# Side-chain changes in a minibinder against a sea anemone SGNH esterase

Target, an SGNH hydrolase-type esterase domain-containing protein from Nematostella vectensis: MAAPTRQILAFGDSLTEGYYRMGFGFHPYSIKLQGLLQSLPASNYEIITSGWSGKTTTDLETHLRKELRKKSFDIGIILAGTNDLGVKEPEEGKPLFGRIKYLHELFLKHNKNTKTVALTLPETGYELSVTWVREKRKNVNEMLKAYSDESAGRVVICDFAEEFPRERLCEEELNKFWDDGLHLTPQGYDRMAEIIFDALRPLLL

Starting binder, 82 residues: MKKYVFTHEDIFEAGEEVVKKNGVDTSELKKLAKKFEKMKGFGAIELASKVVKEFMKKNGLDPDELEDEYIRLVKEKNAKNQ

Predicted structure:
Amino acid sequence: MAAPTRQILAFGDSLTEGYYRMGFGFHPYSIKLQGLLQSLPASNYEIITSGWSGKTTTDLETHLRKELRKKSFDIGIILAGTNDLGVKEPEEGKPLFGRIKYLHELFLKHNKNTKTVALTLPETGYELSVTWVREKRKNVNEMLKAYSDESAGRVVICDFAEEFPRERLCEEELNKFWDDGLHLTPQGYDRMAEIIFDALRPLLL
Amino acid sequence: MKKYVFTHEDIFEAGEEVVKKNGVDTSELKKLAKKFEKMKGFGAIELASKVVKEFMKKNGLDPDELEDEYIRLVKEKNAKNQ
């Protein structure tokens, strides 16, 4: 008997929508991720992509509630908060972390069997000149890891910030994977899919 | 040398140049750009692109010209960063 189709929501902002070339092109990571998942034996997966370029975590709440009213999901993949980093807030990052946690909690409340993947916030090209952006990002990422640890397996961390660097890349690698200070190339989004796939494995057993 | 990091101001610069080259008045676009000076957060970059493209479409211009000018500006500014 075939296993039931697993429903996955890829949710977030421009990095989920796959924004590149100033919005003249989109290459969501979910395209490659769906192919990787479909290579697995004995399972069916369907990925819904819900990426909202330009949106902060506050804006994203409304979009997420709409998605959850339409459908029940087994897995929610969330990357949100990069756009919020540019807003001056306490560098400890608690308000931003709280808004990200709230998005996860909407998933977890909606369906008792739902699990989420929390992606850490990647570097930006703007944090070189704005130190509080970097500190806030690092602090939020540490709180995301702690949240995952406290979740009894319902929130799985994907350390995207560590696995997909920007500042330490040489120019050739930077141009290969990063389209601008915020967005990736199609190759970057495909690499992002591979990183997410590795993090999903505990949830696919 | 690090790649030049574009801002919403650069996107409006590209848009104003294209609009001007096509003989269209830039005053409304300049007014929109001033609204973006007050925006906080990194979403301004993505929204600026959308706003400029919408303005160009309303004026009968091809939004793909914005991408061409953006590419030109990227090359120019990256060369200056060398």
């Amino acid at each position: 008997m075939a296993a039931p189709t697993r429903q996955i929501l890829a949710f977030g902002d421009s990095l989920t929508e796959g924004y590149y070339r100033m919005g003249f092109g989109f290459h969501p990571y979910s395209i490659k991720l769906q192919g990787l998942l479909q290579s697995l034996p004995a399972s069916n997966y369907e990925i819904i992509t819900s990426g909202w370029s330009g949106k902060t975590t506050t804006d994203l709440e409304t979009h997420l509630r709409k998605e959850l009213r339409k459908k029940s999901f087994d897995i929610g993949i969330i990357l949100a908060g990069t756009n919020d980093l540019g807003v001056k807030e306490p560098e400890e990052g608690k308000p931003l972390f709280g808004r990200i946690k709230y998005l996860h909690e909407l998933f977890l409340k909606h369906n008792k069997n739902t699990k989420t993947v929390a992606l850490t916030l990647p570097e930006t090209g703007y944090e070189l000149s704005v130190t509080w952006v970097r500190e806030k990002r690092k602090n939020v990422n540490e709180m995301l890891k702690a949240y995952s640890d406290e979740s009894a397996g319902r929130v799985v961390i994907c350390d995207f910030a560590e696995e997909f660097p920007r500042e330490r890349l040489c120019e050739e690698e930077l141009n290969k994977f990063w389209d601008d200070g915020l967005h990736l190339t199609p190759q970057g989004y495909d690499r992002m899919a591979e990183i997410i796939f590795d993090a999903l494995r505990p949830l696919l057993l | 040398m690090k790649k030049y990091v574009f801002t919403h101001e650069d996107i409006f610069e590209a848009g104003e140049e294209v609009v001007k080259k096509n003989g269209v008045d830039t005053s409304e676009l300049k007014k929109l750009a001033k609204k973006f000076e007050k925006m906080k957060g990194f979403g301004a970059i993505e929204l600026a692109s959308k706003v400029v493209k919408e303005f160009m479409k309303k004026n009968g211009l091809d939004p793909d010209e914005l991408e061409d000018e953006y590419i030109r500006l990227v090359k120019e500014k990256n060369a200056k960063n060398q």

The starting binder set its third helix against the target, with Phe42 among target Leu85, Tyr126, Val133 and Leu182, and Glu46 hydrogen-bonded to target Ser14 and His183. Its third and fourth helices covered the target loop from Arg21 to Phe24, while its N-terminal loop ran past target Tyr126.

All structures and shifts in binding described here were computed, and none was measured. Each candidate was built on, and compared with, the best design so far, called the parent.

## 1. E46H

E46H left predicted binding about the same. In the binder's third helix, histidine kept the glutamate's hydrogen bonds to target Ser14 and His183 and its packing against Tyr19, Ser53 and Gly54. It gained packing on Ser14 but lost a hydrogen bond to the Gly54 backbone. This polar pocket seemed to need hydrogen bonding more than a negative charge. The parent was retained.

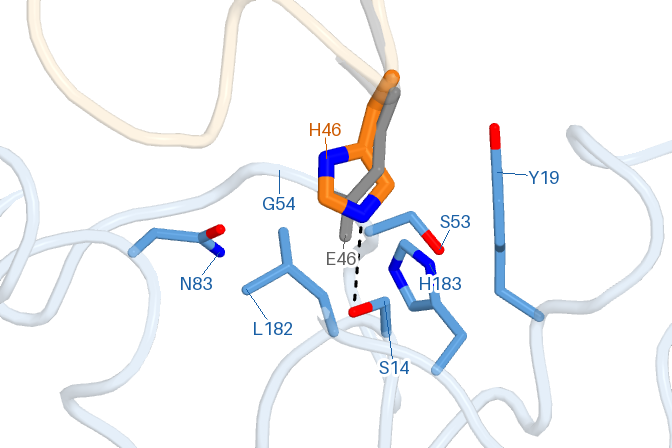
E46H near target Ser14, Tyr19, Gly54 and His183, with the old side chain gray, the new one orange and target residues blue. Dashes in these pictures mark polar contacts in a single prediction; the discussion ignores those that don't recur across predictions.

## 2. M1K and S49D

The pair M1K and S49D was disfavored by the calculation, and neither was kept. Binder Met1 had only grazed target Glu171, whereas Ser49, in the third helix, had packed on target Met22 and hydrogen-bonded to its backbone. Aspartate may fit poorly there, since it brings a charge and normally cannot donate a hydrogen bond. However, the candidate could not be placed reliably, and the two effects were not separated.

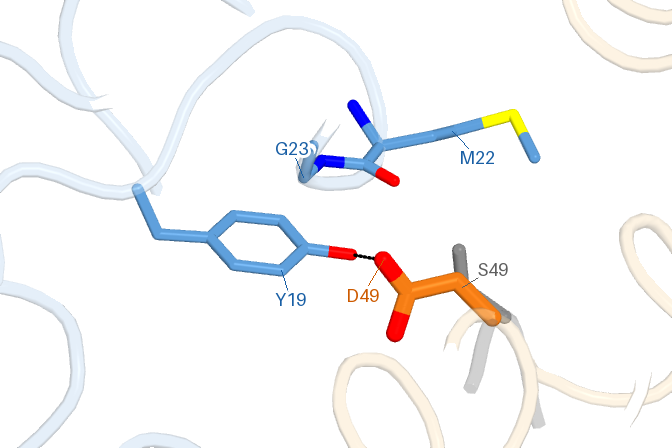
S49D beside target Tyr19, Met22 and Gly23.

## 3. K40Q

With K40Q, the binder was predicted to bind more tightly. The lysine, in the loop before the third helix, had hardly reached target Val87. Glutamine packed against that valine and hydrogen-bonded to the backbone of Lys88, and binder Met1 also settled against target Glu171. A shorter side chain with no positive charge plausibly sat more comfortably beside the target's lysine. This candidate became the parent.

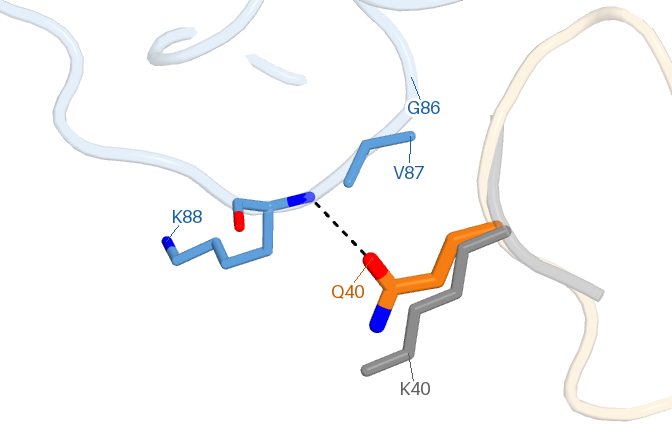
K40Q next to target Gly86, Val87 and Lys88.

## 4. E46Y, K53M and P63A

Combining E46Y, K53M and P63A gave a poorer predicted binder. Tyrosine at position 46 still packed on target Tyr19, Ser53 and Gly54 but made no hydrogen bonds to Ser14 or His183. Binder Met53 stayed on target Phe24 without the lysine's bonds to the Met22 and Gly23 backbone, and Ala63 packed on Phe24, which proline had only brushed. Binder Lys3 also lost contacts. A ring too large for the polar pocket was a plausible cause, though no change was isolated. The set was dropped.

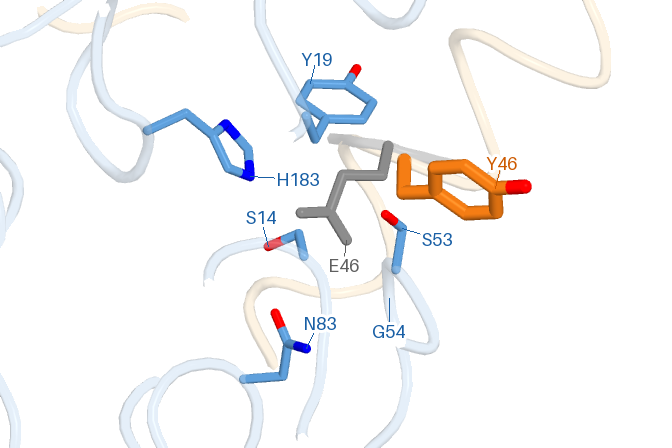
E46Y among target Ser14, Tyr19, Ser53, Gly54 and His183.

## 5. G43L and E67Q

G43L together with E67Q ranked far lower, so the parent stayed. Binder Gly43, in the third helix, had lain just within reach of target Gly54 and Asn83, where leucine might have lacked room. Glu67, in the fourth helix, had packed on target Phe24 and formed a salt bridge with Arg21, which neutral glutamine cannot make. With no trustworthy model of the new complex, either explanation remained possible.

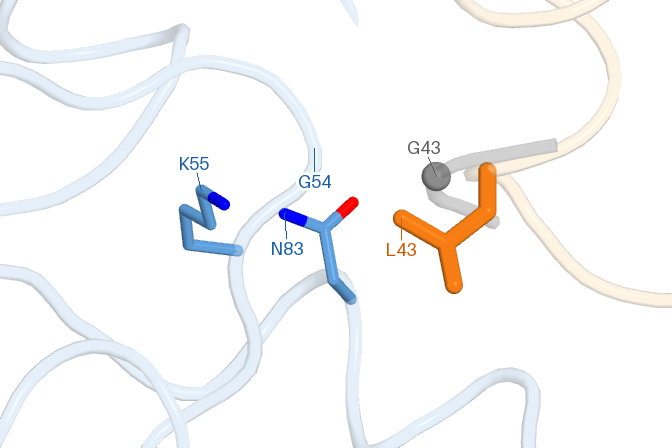
G43L near target Gly54, Lys55 and Asn83.

## 6. Q40S and E67D

The calculation strongly disfavored Q40S with E67D, and both were discarded. Serine was probably too short to reproduce the contacts of binder Gln40 with target Val87 and Lys88. Aspartate preserved the charge of binder Glu67 but had less reach toward target Arg21 and Phe24. These were inferences from chemistry, because the candidate's placement was uncertain.

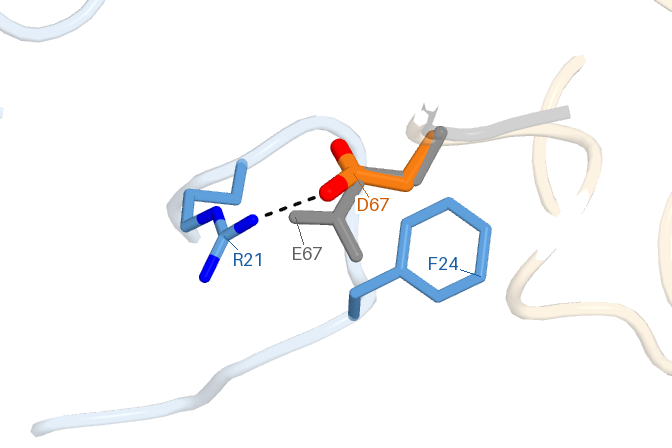
E67D facing target Arg21 and Phe24.

## 7. Q40L

Q40L was expected to hurt binding. Leucine lost the glutamine's packing on target Val87 and its bond to the Lys88 backbone, making only a glancing contact with Gly86. The backbone hydrogen bond between binder Gly41 and target Gly86 also disappeared, as did the packing of binder Ile45 on target Tyr126. The branched, nonpolar side chain apparently unseated the loop. Gln40 was retained.

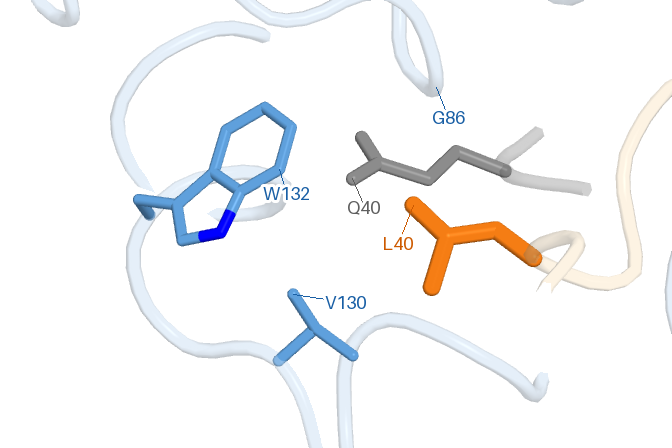
Q40L with target Gly86, Val130 and Trp132, the old binder laid onto the new pose.

## 8. E46H

Tried on the Gln40 parent, E46H ranked about level with it. Histidine matched the glutamate's packing and its hydrogen bonds to target Ser14 and His183, although binder Lys53 lost a bond to the target Gly23 backbone. As in candidate 1, the two residues looked interchangeable, and the parent was unchanged.

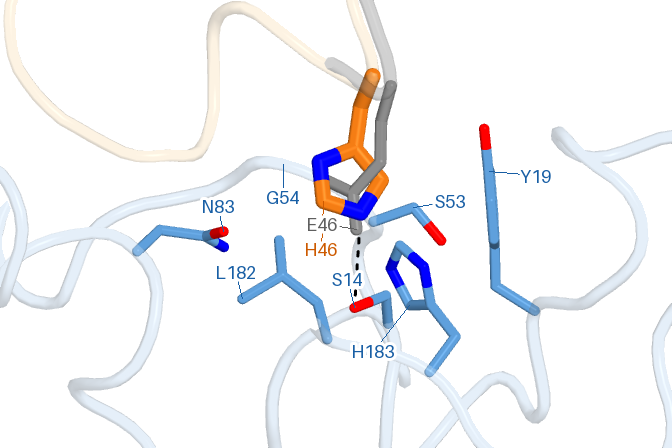
E46H on the Gln40 parent, with target Ser14, Tyr19, Ser53 and His183.

## 9. P63K

P63K was expected neither to help nor to hurt. In the binder's fourth helix, lysine packed on target Phe24, which proline had scarcely met, while binder Lys3 lost its packing on target Asp179. Extra contact from this position seemed to be worth little, and the change was not adopted.

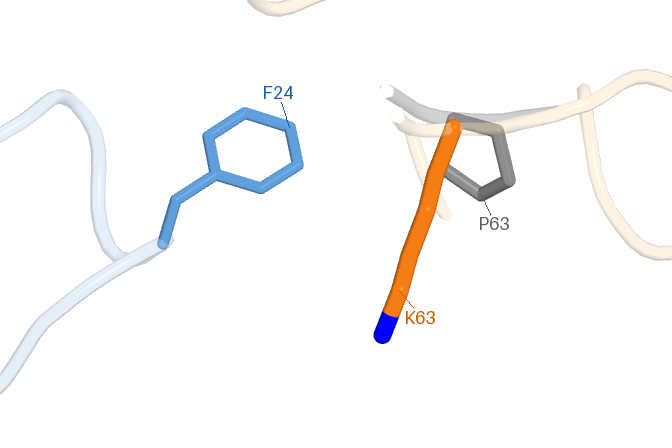
P63K beside target Phe24.

## 10. G41L

The G41L candidate was predicted to bind more weakly. Binder Gly41 had made a backbone-to-backbone hydrogen bond with target Gly86, but leucine only skimmed that residue. The neighboring backbone bond from binder Phe42 to target Asn83 was lost too, along with contacts of binder Lys3. Glycine's small size and flexibility probably let the two main chains meet, and it stayed in the parent.

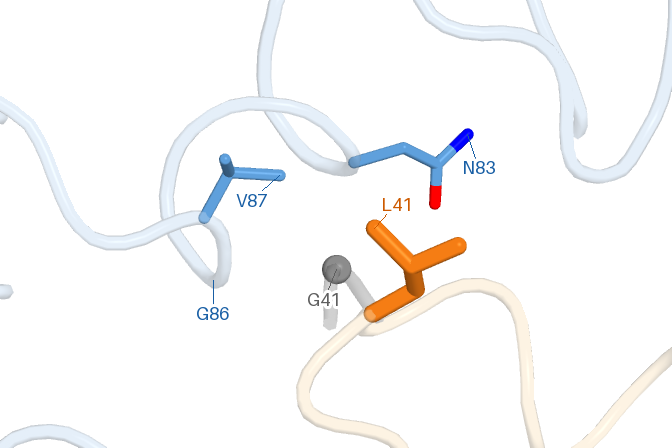
G41L near target Asn83, Gly86 and Val87.

## 11. K53M and Y70F

K53M with Y70F produced a much better predicted binder, which became the parent. Binder Met53 gave up the lysine's hydrogen bonds to the target backbone and packed on Gly23 and Phe24. At position 70, in the fourth helix, tyrosine had rested on target Met22, whereas phenylalanine lay against Phe24. Removing a charge and a hydroxyl may have given that target ring a more suitable, nonpolar cover.

Elsewhere, binder Tyr4 gained a backbone hydrogen bond with target Gly181, and Lys3 reached Asn175 and Asp180. Binder Ile45 and Leu66 lost packing on target Leu182 and Met22, respectively. K53M had also been part of candidate 4, and neither change was tested alone, so the credit belonged to the pair.

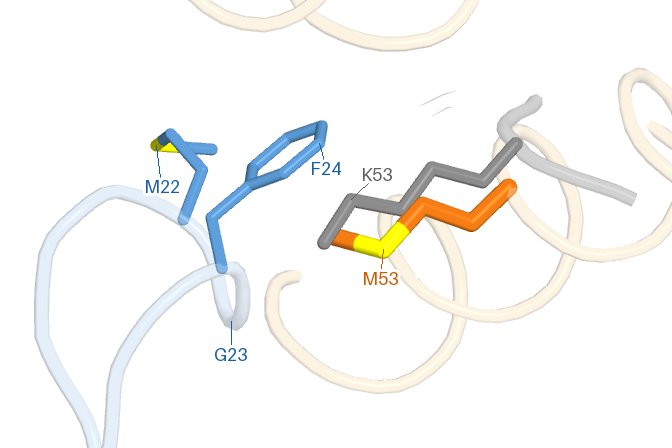
K53M over target Met22, Gly23 and Phe24.

## 12. E46R

Predicted binding was much weaker with E46R. Arginine lost the glutamate's hydrogen bonds, including those to target Ser14 and His183, and packed only on Gly54. Binder Gly43 also lost its backbone bond to target Asn83, though Val74 gained contact with target Met22. The long, positive side chain evidently did not fit a pocket that had accepted glutamate and histidine. It was not carried forward.

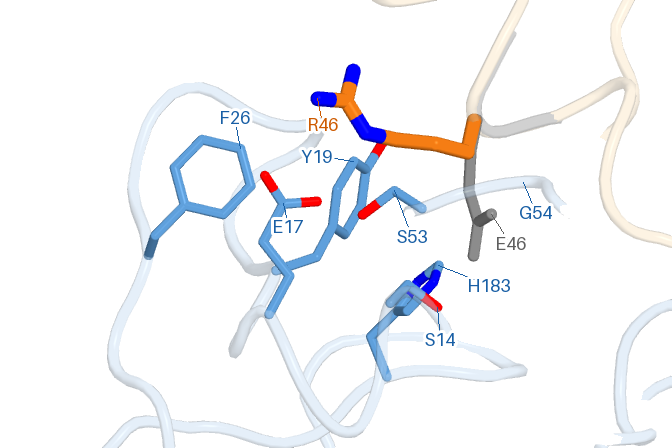
E46R near target Ser14, Glu17, Tyr19, Gly54 and His183.

## 13. K21R, Q40E and D68E

Together, K21R, Q40E and D68E made little difference to the ranking. Binder position 21, in the first helix, had no persistent target contact with either residue. Glu40 kept the packing on target Val87 without the bond to Lys88, and Glu68 lost the aspartate's salt bridge with target Arg21. Binder Val74 picked up target Met22. Neither lost interaction appeared essential in this combination, and the parent was kept.

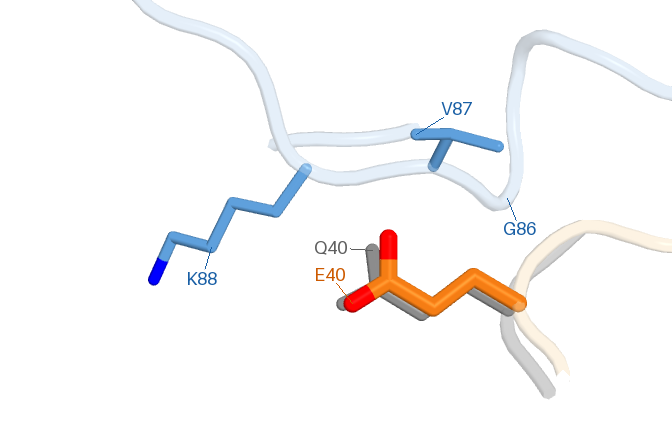
Q40E beside target Gly86, Val87 and Lys88.

## 14. V5A, A44P and E46H

The combination of V5A, A44P and E46H was favored by the calculation and became the parent. In the binder's N-terminal loop, Ala5 kept the valine's contact with target Tyr126 but not with Gly125. Position 44 had no lasting target contact before or after, and His46 preserved the hydrogen bonds to target Ser14 and His183. Binder Phe42 gained packing on target Thr82 and Asn83, while Lys3, Gly43 and Leu47 lost contacts.

Proline can stabilize the first turn of a helix and might have helped seat Phe42. E46H alone had been neutral on earlier parents, but the contacts did not reveal which change mattered here.

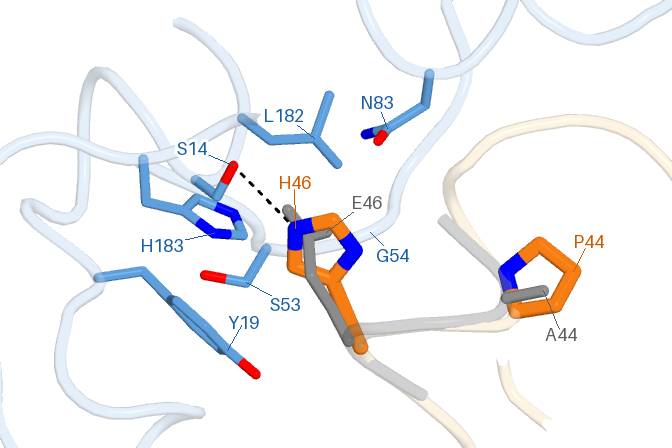
E46H and A44P near target Ser14, Tyr19, Asn83 and His183.

## 15. P63V and D64E

P63V with D64E ranked about the same as the parent, which was retained. Binder Val63 packed on target Phe24 as proline did in this parent, and Glu64 lost the aspartate's faint contact with that ring. Binder Ala5 gained packing on target Gly125. This end of the fourth helix again appeared tolerant.

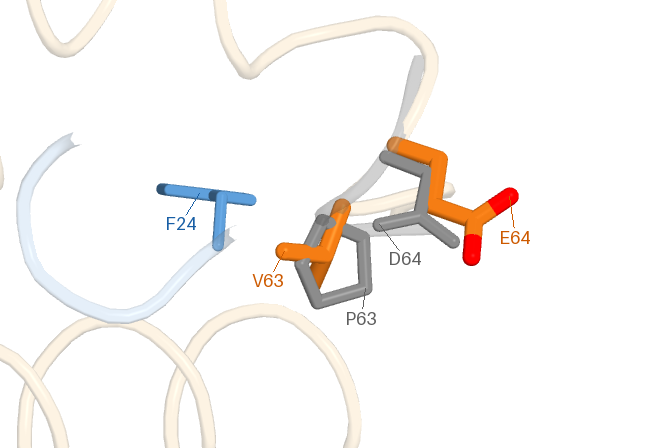
P63V and D64E beside target Phe24.

## The best design and what the target wants

Candidate 14 was the best overall. It carried V5A, K40Q, A44P, E46H, K53M and Y70F, had a confidently modelled interface, and ranked far higher than the start.

Final binder: MKKYAFTHEDIFEAGEEVVKKNGVDTSELKKLAKKFEKMQGFGPIHLASKVVMEFMKKNGLDPDELEDEFIRLVKEKNAKNQ

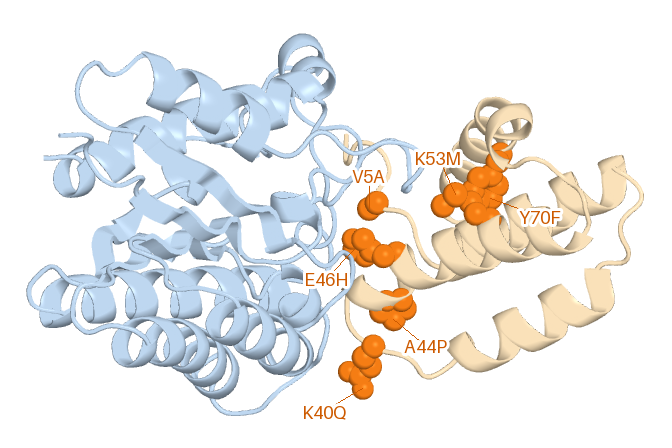
The final complex, with the target pale blue, the binder pale orange and side chains that differ from the start as orange spheres.

The predictions favored glutamate or histidine at binder position 46, able to hydrogen-bond to target Ser14 and His183. Nearby, they favored Gln40 against target Val87 and Gly41 for backbone pairing with Gly86, with glutamate tolerated at 40 in one combination. Binder Phe42 filled the largely hydrophobic patch around target Tyr126, Val133 and Leu182, though it was never varied.

Over target Phe24, the calculation preferred the nonpolar pair Met53 and Phe70. Binder Ser49 held the target Met22 backbone, Glu67 paired with Arg21, and the main chain of Tyr4 and Phe6 bonded to target Gly181 and Tyr126. Ala5 and Pro44 were favored as a set with His46, while positions 63 and 64 seemed permissive.

The clearest changes to avoid, by prediction, were arginine at 46 and leucine at 40 or 41. Tyrosine at 46, aspartate at 49, leucine at 43, serine at 40 and a shorter or neutral residue at 67 were also suspect, but each was disfavored only alongside other changes.